The target was an Hpt domain-containing protein.

Target sequence: MQDISPTVDFPYLEGFAAGDFVVIDAVLGLFCEQAQIWMALLETDGDQWIDAVHTIKGAARGIGAFPLGEACERAEAVGPAGIGAVRRALDAALLEVEAYRQGLAVRQA

Starting minibinder sequence: DEEEEFIKQLEFLIGFAIDTAENAIELGVNEEKIKRIIGLILSRLRKAQPEVLDEEIEELFKEIEDKLINDPGFTLEDLLPEARELLAAIRRRQ

Nothing was tested at the bench: all structures and all effects on binding are model predictions.

## Step 1: I41P

The substitution I41P caused a large fall in predicted affinity. Ile41, in the binder's second helix, had rested against target Ala26, Val27 and Leu30. Proline lost Val27, the pose shifted, and binder Phe12, Asn23 and Ile34 also lost contacts. Proline cannot donate a backbone hydrogen bond, so it probably distorted the helix as well as shrinking the side chain.

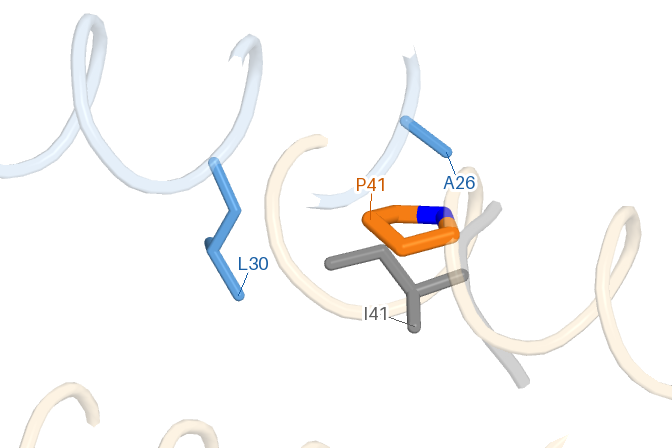
I41P near target Ala26 and Leu30, with the old binder laid onto the new pose; in close-ups the old side chain is gray, the new one orange and target residues blue. In every panel, a dashed line is a polar contact in that particular model; the text counts only contacts that most of the models share.

## Step 2: D19G and R44E

With D19G and R44E, the design was predicted to bind far worse. Arg44, in the second helix, had formed a salt bridge with target Asp20 and lain along Val22 and Val23. Glutamate kept only Val22 and placed a negative charge near Asp20. In the first helix, Gly19 gave up faint contact with target Gln34 and Thr55. Charge repulsion and glycine's poor helix propensity could both have contributed.

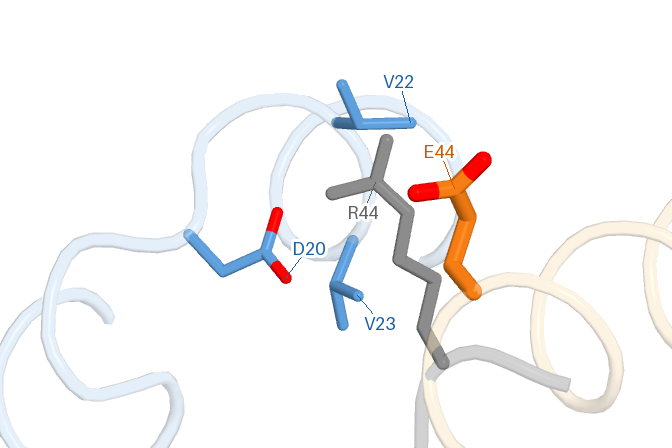
R44E beside target Asp20, Val22 and Val23.

## Step 3: L13I

L13I outperformed the starting design in silico and became the incumbent. Leu13, in the first helix, had touched target Val27; isoleucine kept that contact and added target Phe16. Moving the branch point closer to the backbone apparently improved the fit to this nonpolar patch.

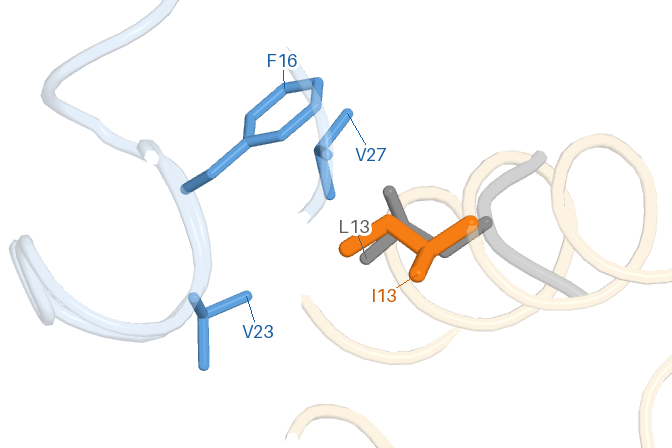
L13I with target Phe16, Val23 and Val27.

## Step 4: I13R and I41S

Combining I13R and I41S lowered predicted affinity sharply, and the model could no longer place the binder reliably. In the incumbent, these isoleucines had converged on target Val27 from separate helices. A long charged side chain and a small polar one were probably poor covers for that hydrophobic surface, although their effects could not be separated.

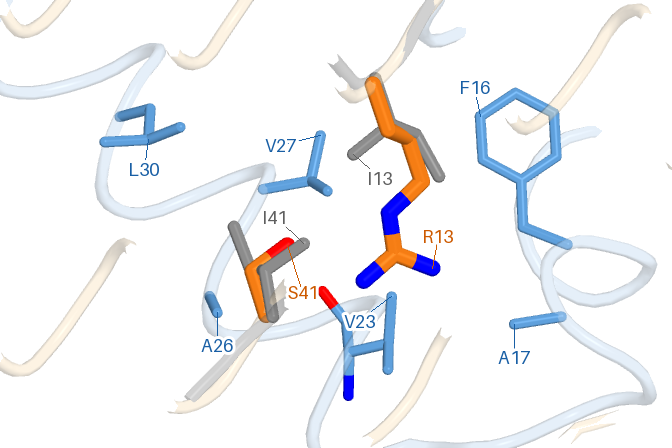
I13R and I41S, with the variant laid onto the earlier pose, near target Phe16, Ala26, Val27 and Leu30.

## Step 5: I34K and L45E

The variant carrying I34K and L45E, both in the second helix, underperformed badly in silico. Ile34 had leaned on target Leu30 and Glu33; lysine kept Leu30, formed a salt bridge with Glu33 and hydrogen-bonded to Gln34. Glu45, however, replaced a leucine that skimmed target Ala17 and Val23, bringing like charge near Asp20. Binder Ile41 also lost target Leu30. Repulsion and poorer packing may have outweighed the new polar bonds.

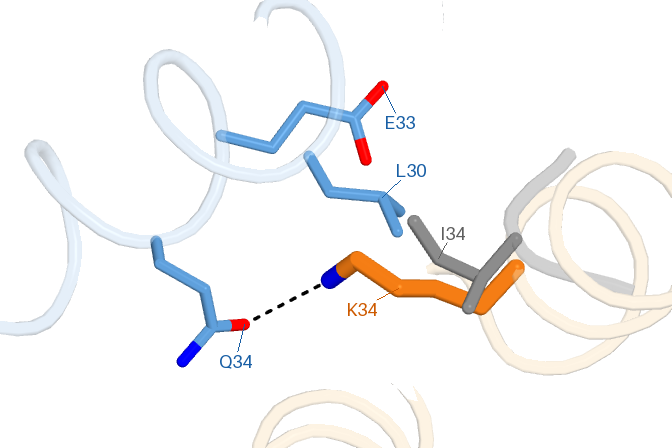
I34K with target Leu30, Glu33 and Gln34.

## Step 6: F12D

Predicted affinity rose with F12D, which was carried forward. Phe12, in the first helix, had contacted target Phe16, Gly62 and Ile63, whereas aspartate only grazed Gly58, Arg61 and Gly62. Nearby, binder Phe6 gained target Phe16, and binder Gln9 traded backbone hydrogen bonds with target Gly15 and Ala17 for one with Tyr12. Removing the ring may have let the helix settle more favorably; aspartate's own contacts did not explain the gain.

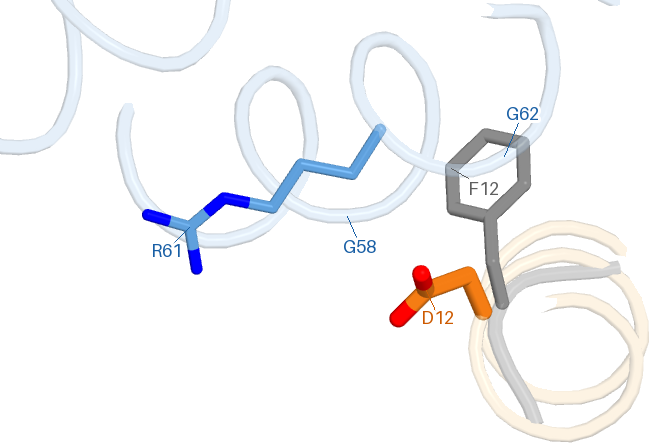
F12D near target Gly58, Arg61 and Gly62, with the old binder laid onto the new pose.

## Step 7: I13H

I13H was predicted to bind much worse than the incumbent. Histidine retained isoleucine's contacts with target Phe16 and Gly62, reached Val27 and hydrogen-bonded to the Gly62 backbone. Meanwhile, binder Gln9 lost its packing against target Gly62, and Arg44 its packing against Asp20. Despite its extra contacts, a polar ring seemed less suited to this site than a compact aliphatic group.

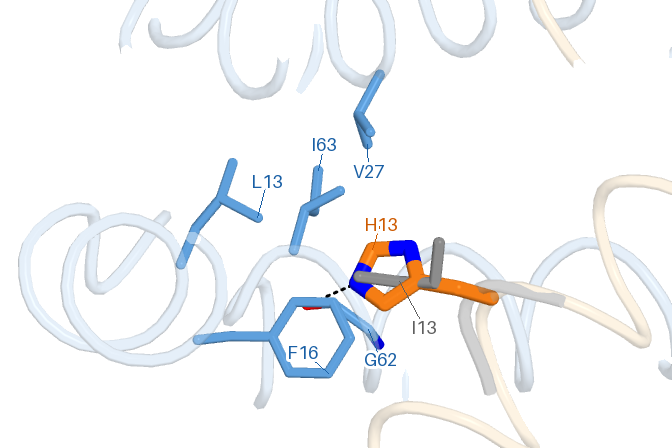
I13H among target Leu13, Phe16, Val27, Gly62 and Ile63.

## Step 8: R44D

R44D lowered predicted affinity. Aspartate still touched target Val23, but lost Val22 and replaced the salt bridge to Asp20 with an encounter between like charges. Binder Ile41, Leu45 and Gln49 lost contacts too. This single substitution supported the inference from step 2 that an acid was unwelcome at position 44.

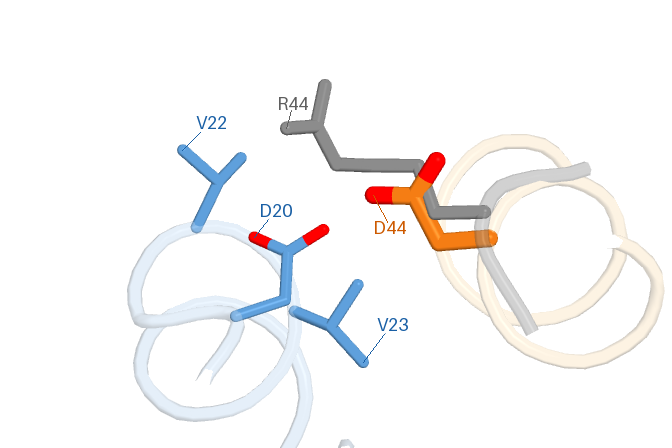
R44D with target Asp20, Val22 and Val23.

## Step 9: A48P

A48P left predicted affinity essentially unchanged and was not kept. Alanine and proline alike only brushed target Ala18, though binder Asp19 lost a hydrogen bond to target Thr55. Unlike position 41, position 48 lay at the end of the second helix and the edge of the interface, where proline presumably had little to disrupt.

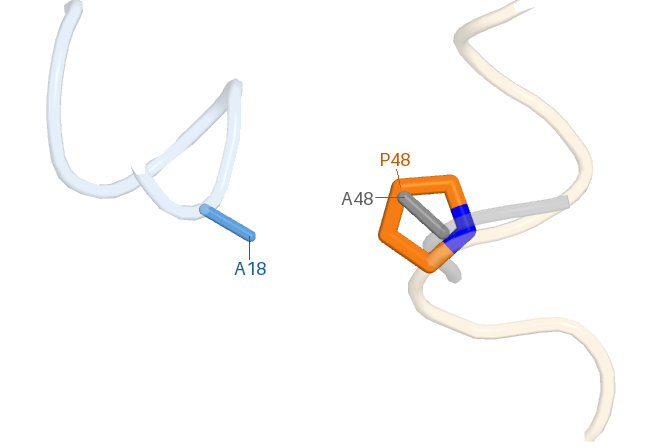
A48P near target Ala18.

## Step 10: R44Y and L45R

Together, R44Y and L45R underperformed the incumbent in silico. Tyr44 gave up the salt bridge with target Asp20, instead lying against Phe16, Ala17 and Val23 and hydrogen-bonding to the Phe16 backbone. Arg45 made no lasting contact where leucine had covered target Phe16 and Val23. Binder Lys47 took over the pairing with Asp20, but the new arrangement apparently did not repay what was lost.

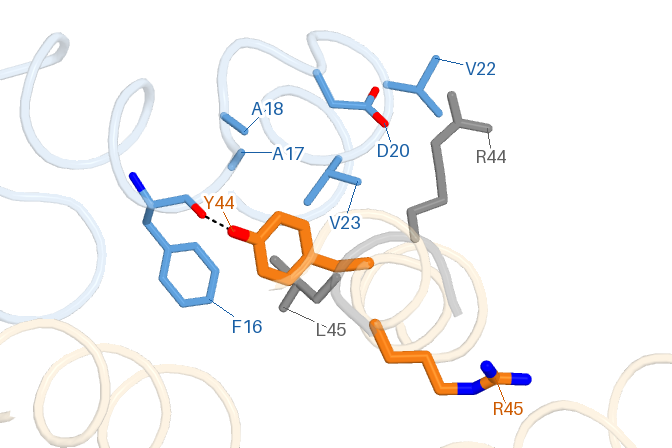
R44Y and L45R near target Phe16, Ala17, Asp20, Val22 and Val23.

## Step 11: L45F

The L45F variant was predicted to bind worse. Leucine had spanned target Phe16 and Val23, while phenylalanine touched only Phe16. Both side chains were hydrophobic, so the difference probably lay in shape, with the flat, rigid ring fitting less well.

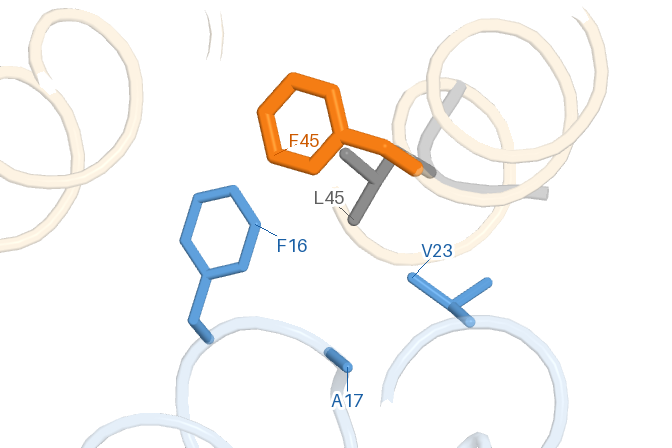
L45F with target Phe16, Ala17 and Val23.

## Step 12: F16Q

After F16Q, predicted affinity was about the same, and the incumbent stayed. The binder's Phe16, in the first helix, had nestled among target Leu30, Phe31, Gln34, Trp38 and Ala59; glutamine kept only Leu30 and Ala59. Binder Thr20 and Ile41 gained contact with target Leu30, perhaps compensating. The ring's broad footprint evidently overstated its importance.

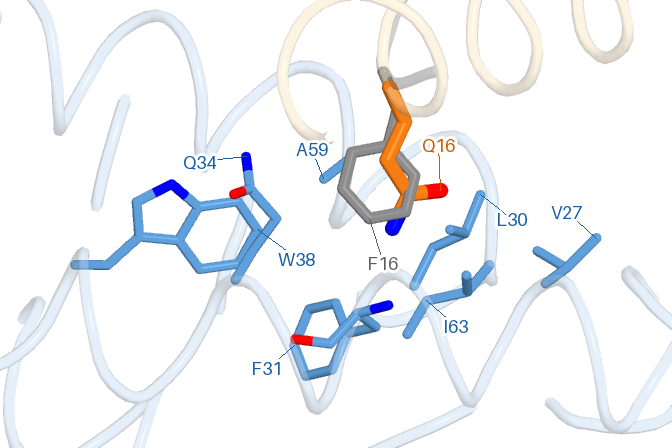
F16Q among target Leu30, Phe31, Gln34, Trp38 and Ala59.

## Step 13: K33R and Q49R

The pair K33R and Q49R was predicted to bind better and became the new incumbent. In the second helix, Arg33 preserved lysine's salt bridge with target Glu33. In the loop after that helix, Arg49 lost glutamine's hydrogen bond to the target Phe16 backbone and found no stable partner. The contacts did not explain the improvement. Added positive charge may have suited the acidic target, but neither substitution was tried alone.

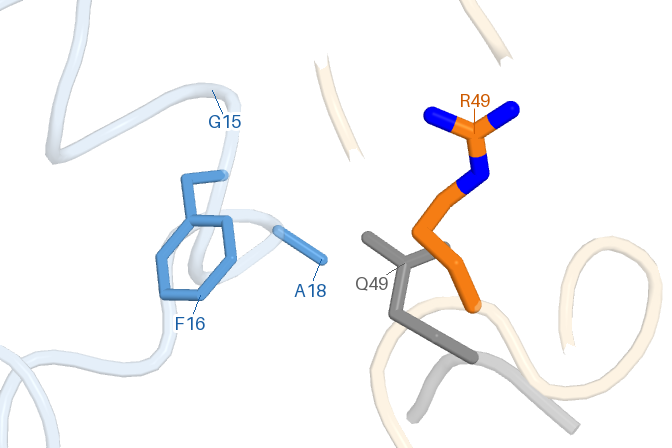
Q49R near target Gly15, Phe16 and Ala18.

## Step 14: Q9M

With Q9M, predicted affinity fell steeply. Gln9, in the first helix, had hydrogen-bonded to the backbones of target Tyr12 and Gly62 while touching Phe16. Methionine lay against target Tyr12, Leu13 and Phe16 but made neither bond. Since the side chains were similar in size, the result suggested that glutamine's amide was a key anchor.

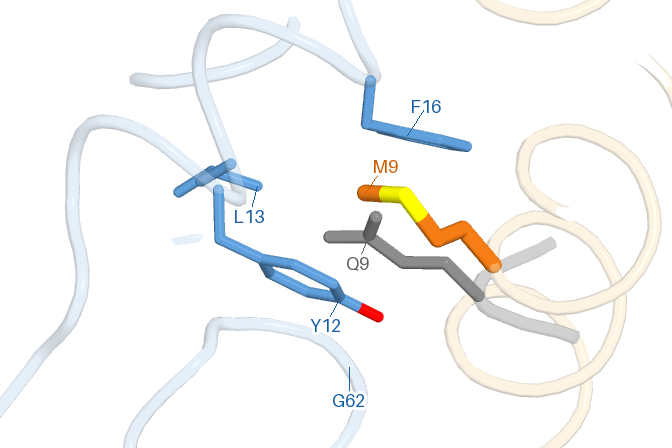
Q9M with target Tyr12, Leu13, Phe16 and Gly62.

## Step 15: L45F

L45F, now made in the incumbent carrying Arg33 and Arg49, underperformed by a wide margin in silico. The ring kept leucine's contacts with target Phe16 and Val23 and added Ala17, but binder Ile13 lost target Val27 and Ile41 lost Ala26. As in step 11, phenylalanine seemed a poorer fit, here perhaps wedging its neighbors away from the target.

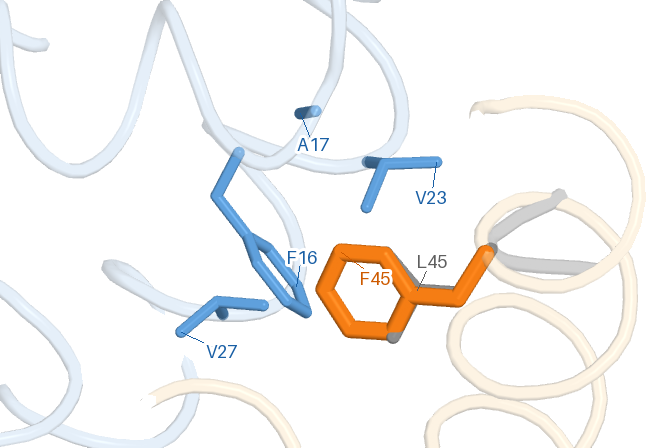
L45F with target Phe16, Ala17, Val23 and Val27.

## Step 16: L40Y

L40Y performed on a par with the incumbent in silico and was set aside. Tyrosine, like leucine, rested against target Val22, and binder Ile41 picked up target Val23. This second-helix site appeared to have room for a larger side chain without rewarding it.

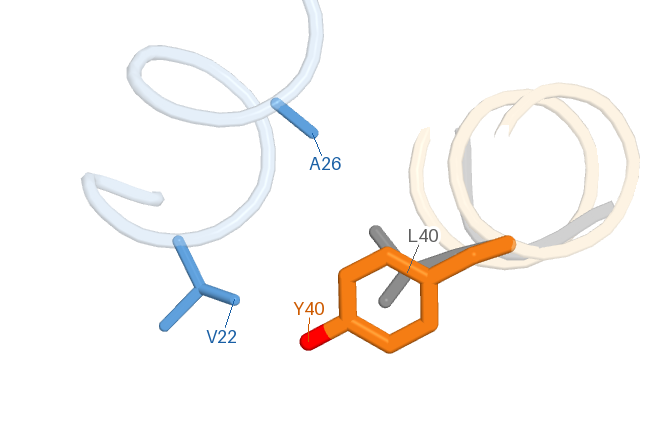
L40Y near target Val22 and Ala26.

## Step 17: D19Y

Predicted affinity held steady with D19Y, which was not retained. Aspartate had touched only target Thr55; tyrosine also reached Gln34 and Trp38, hydrogen-bonding to the latter. Binder Thr20 and Asn23 gained contacts as well. The contacts did not reveal why this larger interface brought no benefit.

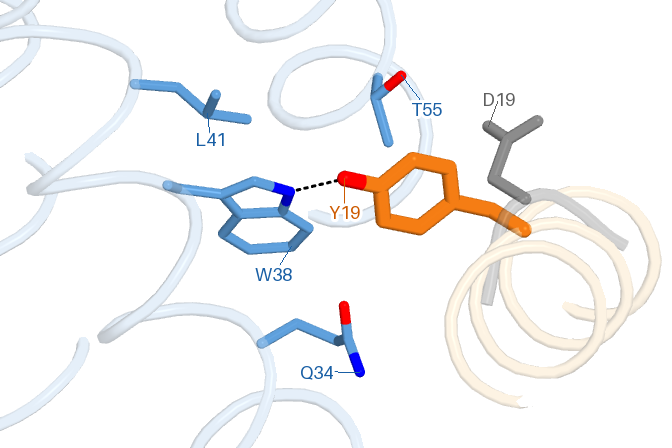
D19Y with target Gln34, Trp38, Leu41 and Thr55.

## Step 18: E5R and F6D

The design with E5R and F6D was predicted to bind about as well as the incumbent and did not replace it. Early in the first helix, Glu5 had lain against target Tyr12 and Phe6 against target Phe16; both replacements made only glancing contact. Binder Ile13 lost target Val27, while Arg49 hydrogen-bonded to the backbones of target Gly15 and Phe16, possibly offsetting the losses.

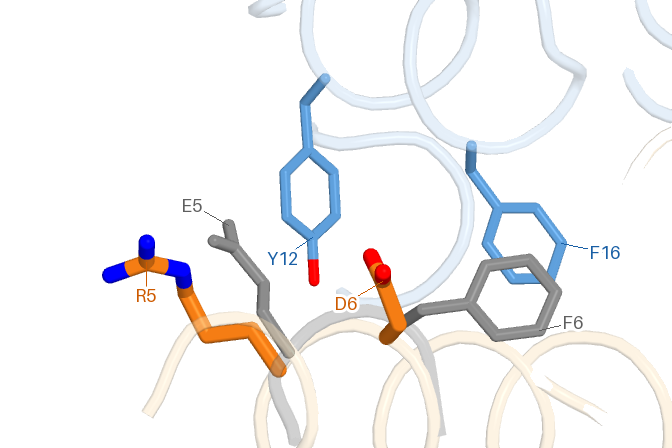
E5R and F6D near target Tyr12 and Phe16.

## The final design and the target's preferences

The best design came from step 13 and carried F12D, L13I, K33R and Q49R. It had a confidently modelled interface and was predicted to bind far better than the starting design.

Final sequence: DEEEEFIKQLEDIIGFAIDTAENAIELGVNEERIKRIIGLILSRLRKARPEVLDEEIEELFKEIEDKLINDPGFTLEDLLPEARELLAAIRRRQ

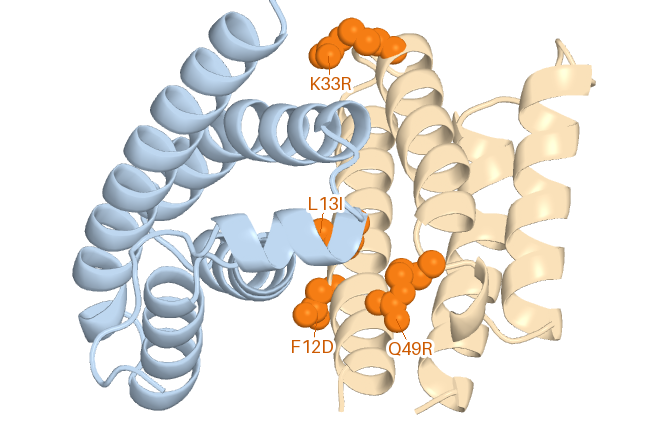
The whole final complex, with the target pale blue, the binder pale orange and side chains that differ from the start as orange spheres.

The predictions favored branched aliphatic side chains over the target's hydrophobic patch: binder Ile13 against Phe16 and Val27, Ile41 against Ala26 and Val27, and Leu45 against Phe16 and Val23. Around these, they favored Gln9 for hydrogen bonds to the target backbone and Arg44 to pair with target Asp20. Aspartate was preferred to phenylalanine at binder position 12, and arginines at 33 and 49 helped as a pair, with Arg33 facing target Glu33.

Binder positions 5, 6, 16, 19, 40 and 48 tolerated the substitutions tried. The predictions argued against acids near target Asp20, proline at binder position 41, polar side chains at 13, methionine at 9 and phenylalanine at 45. Throughout, suitable shape and charge appeared to matter more than simply touching more of the target.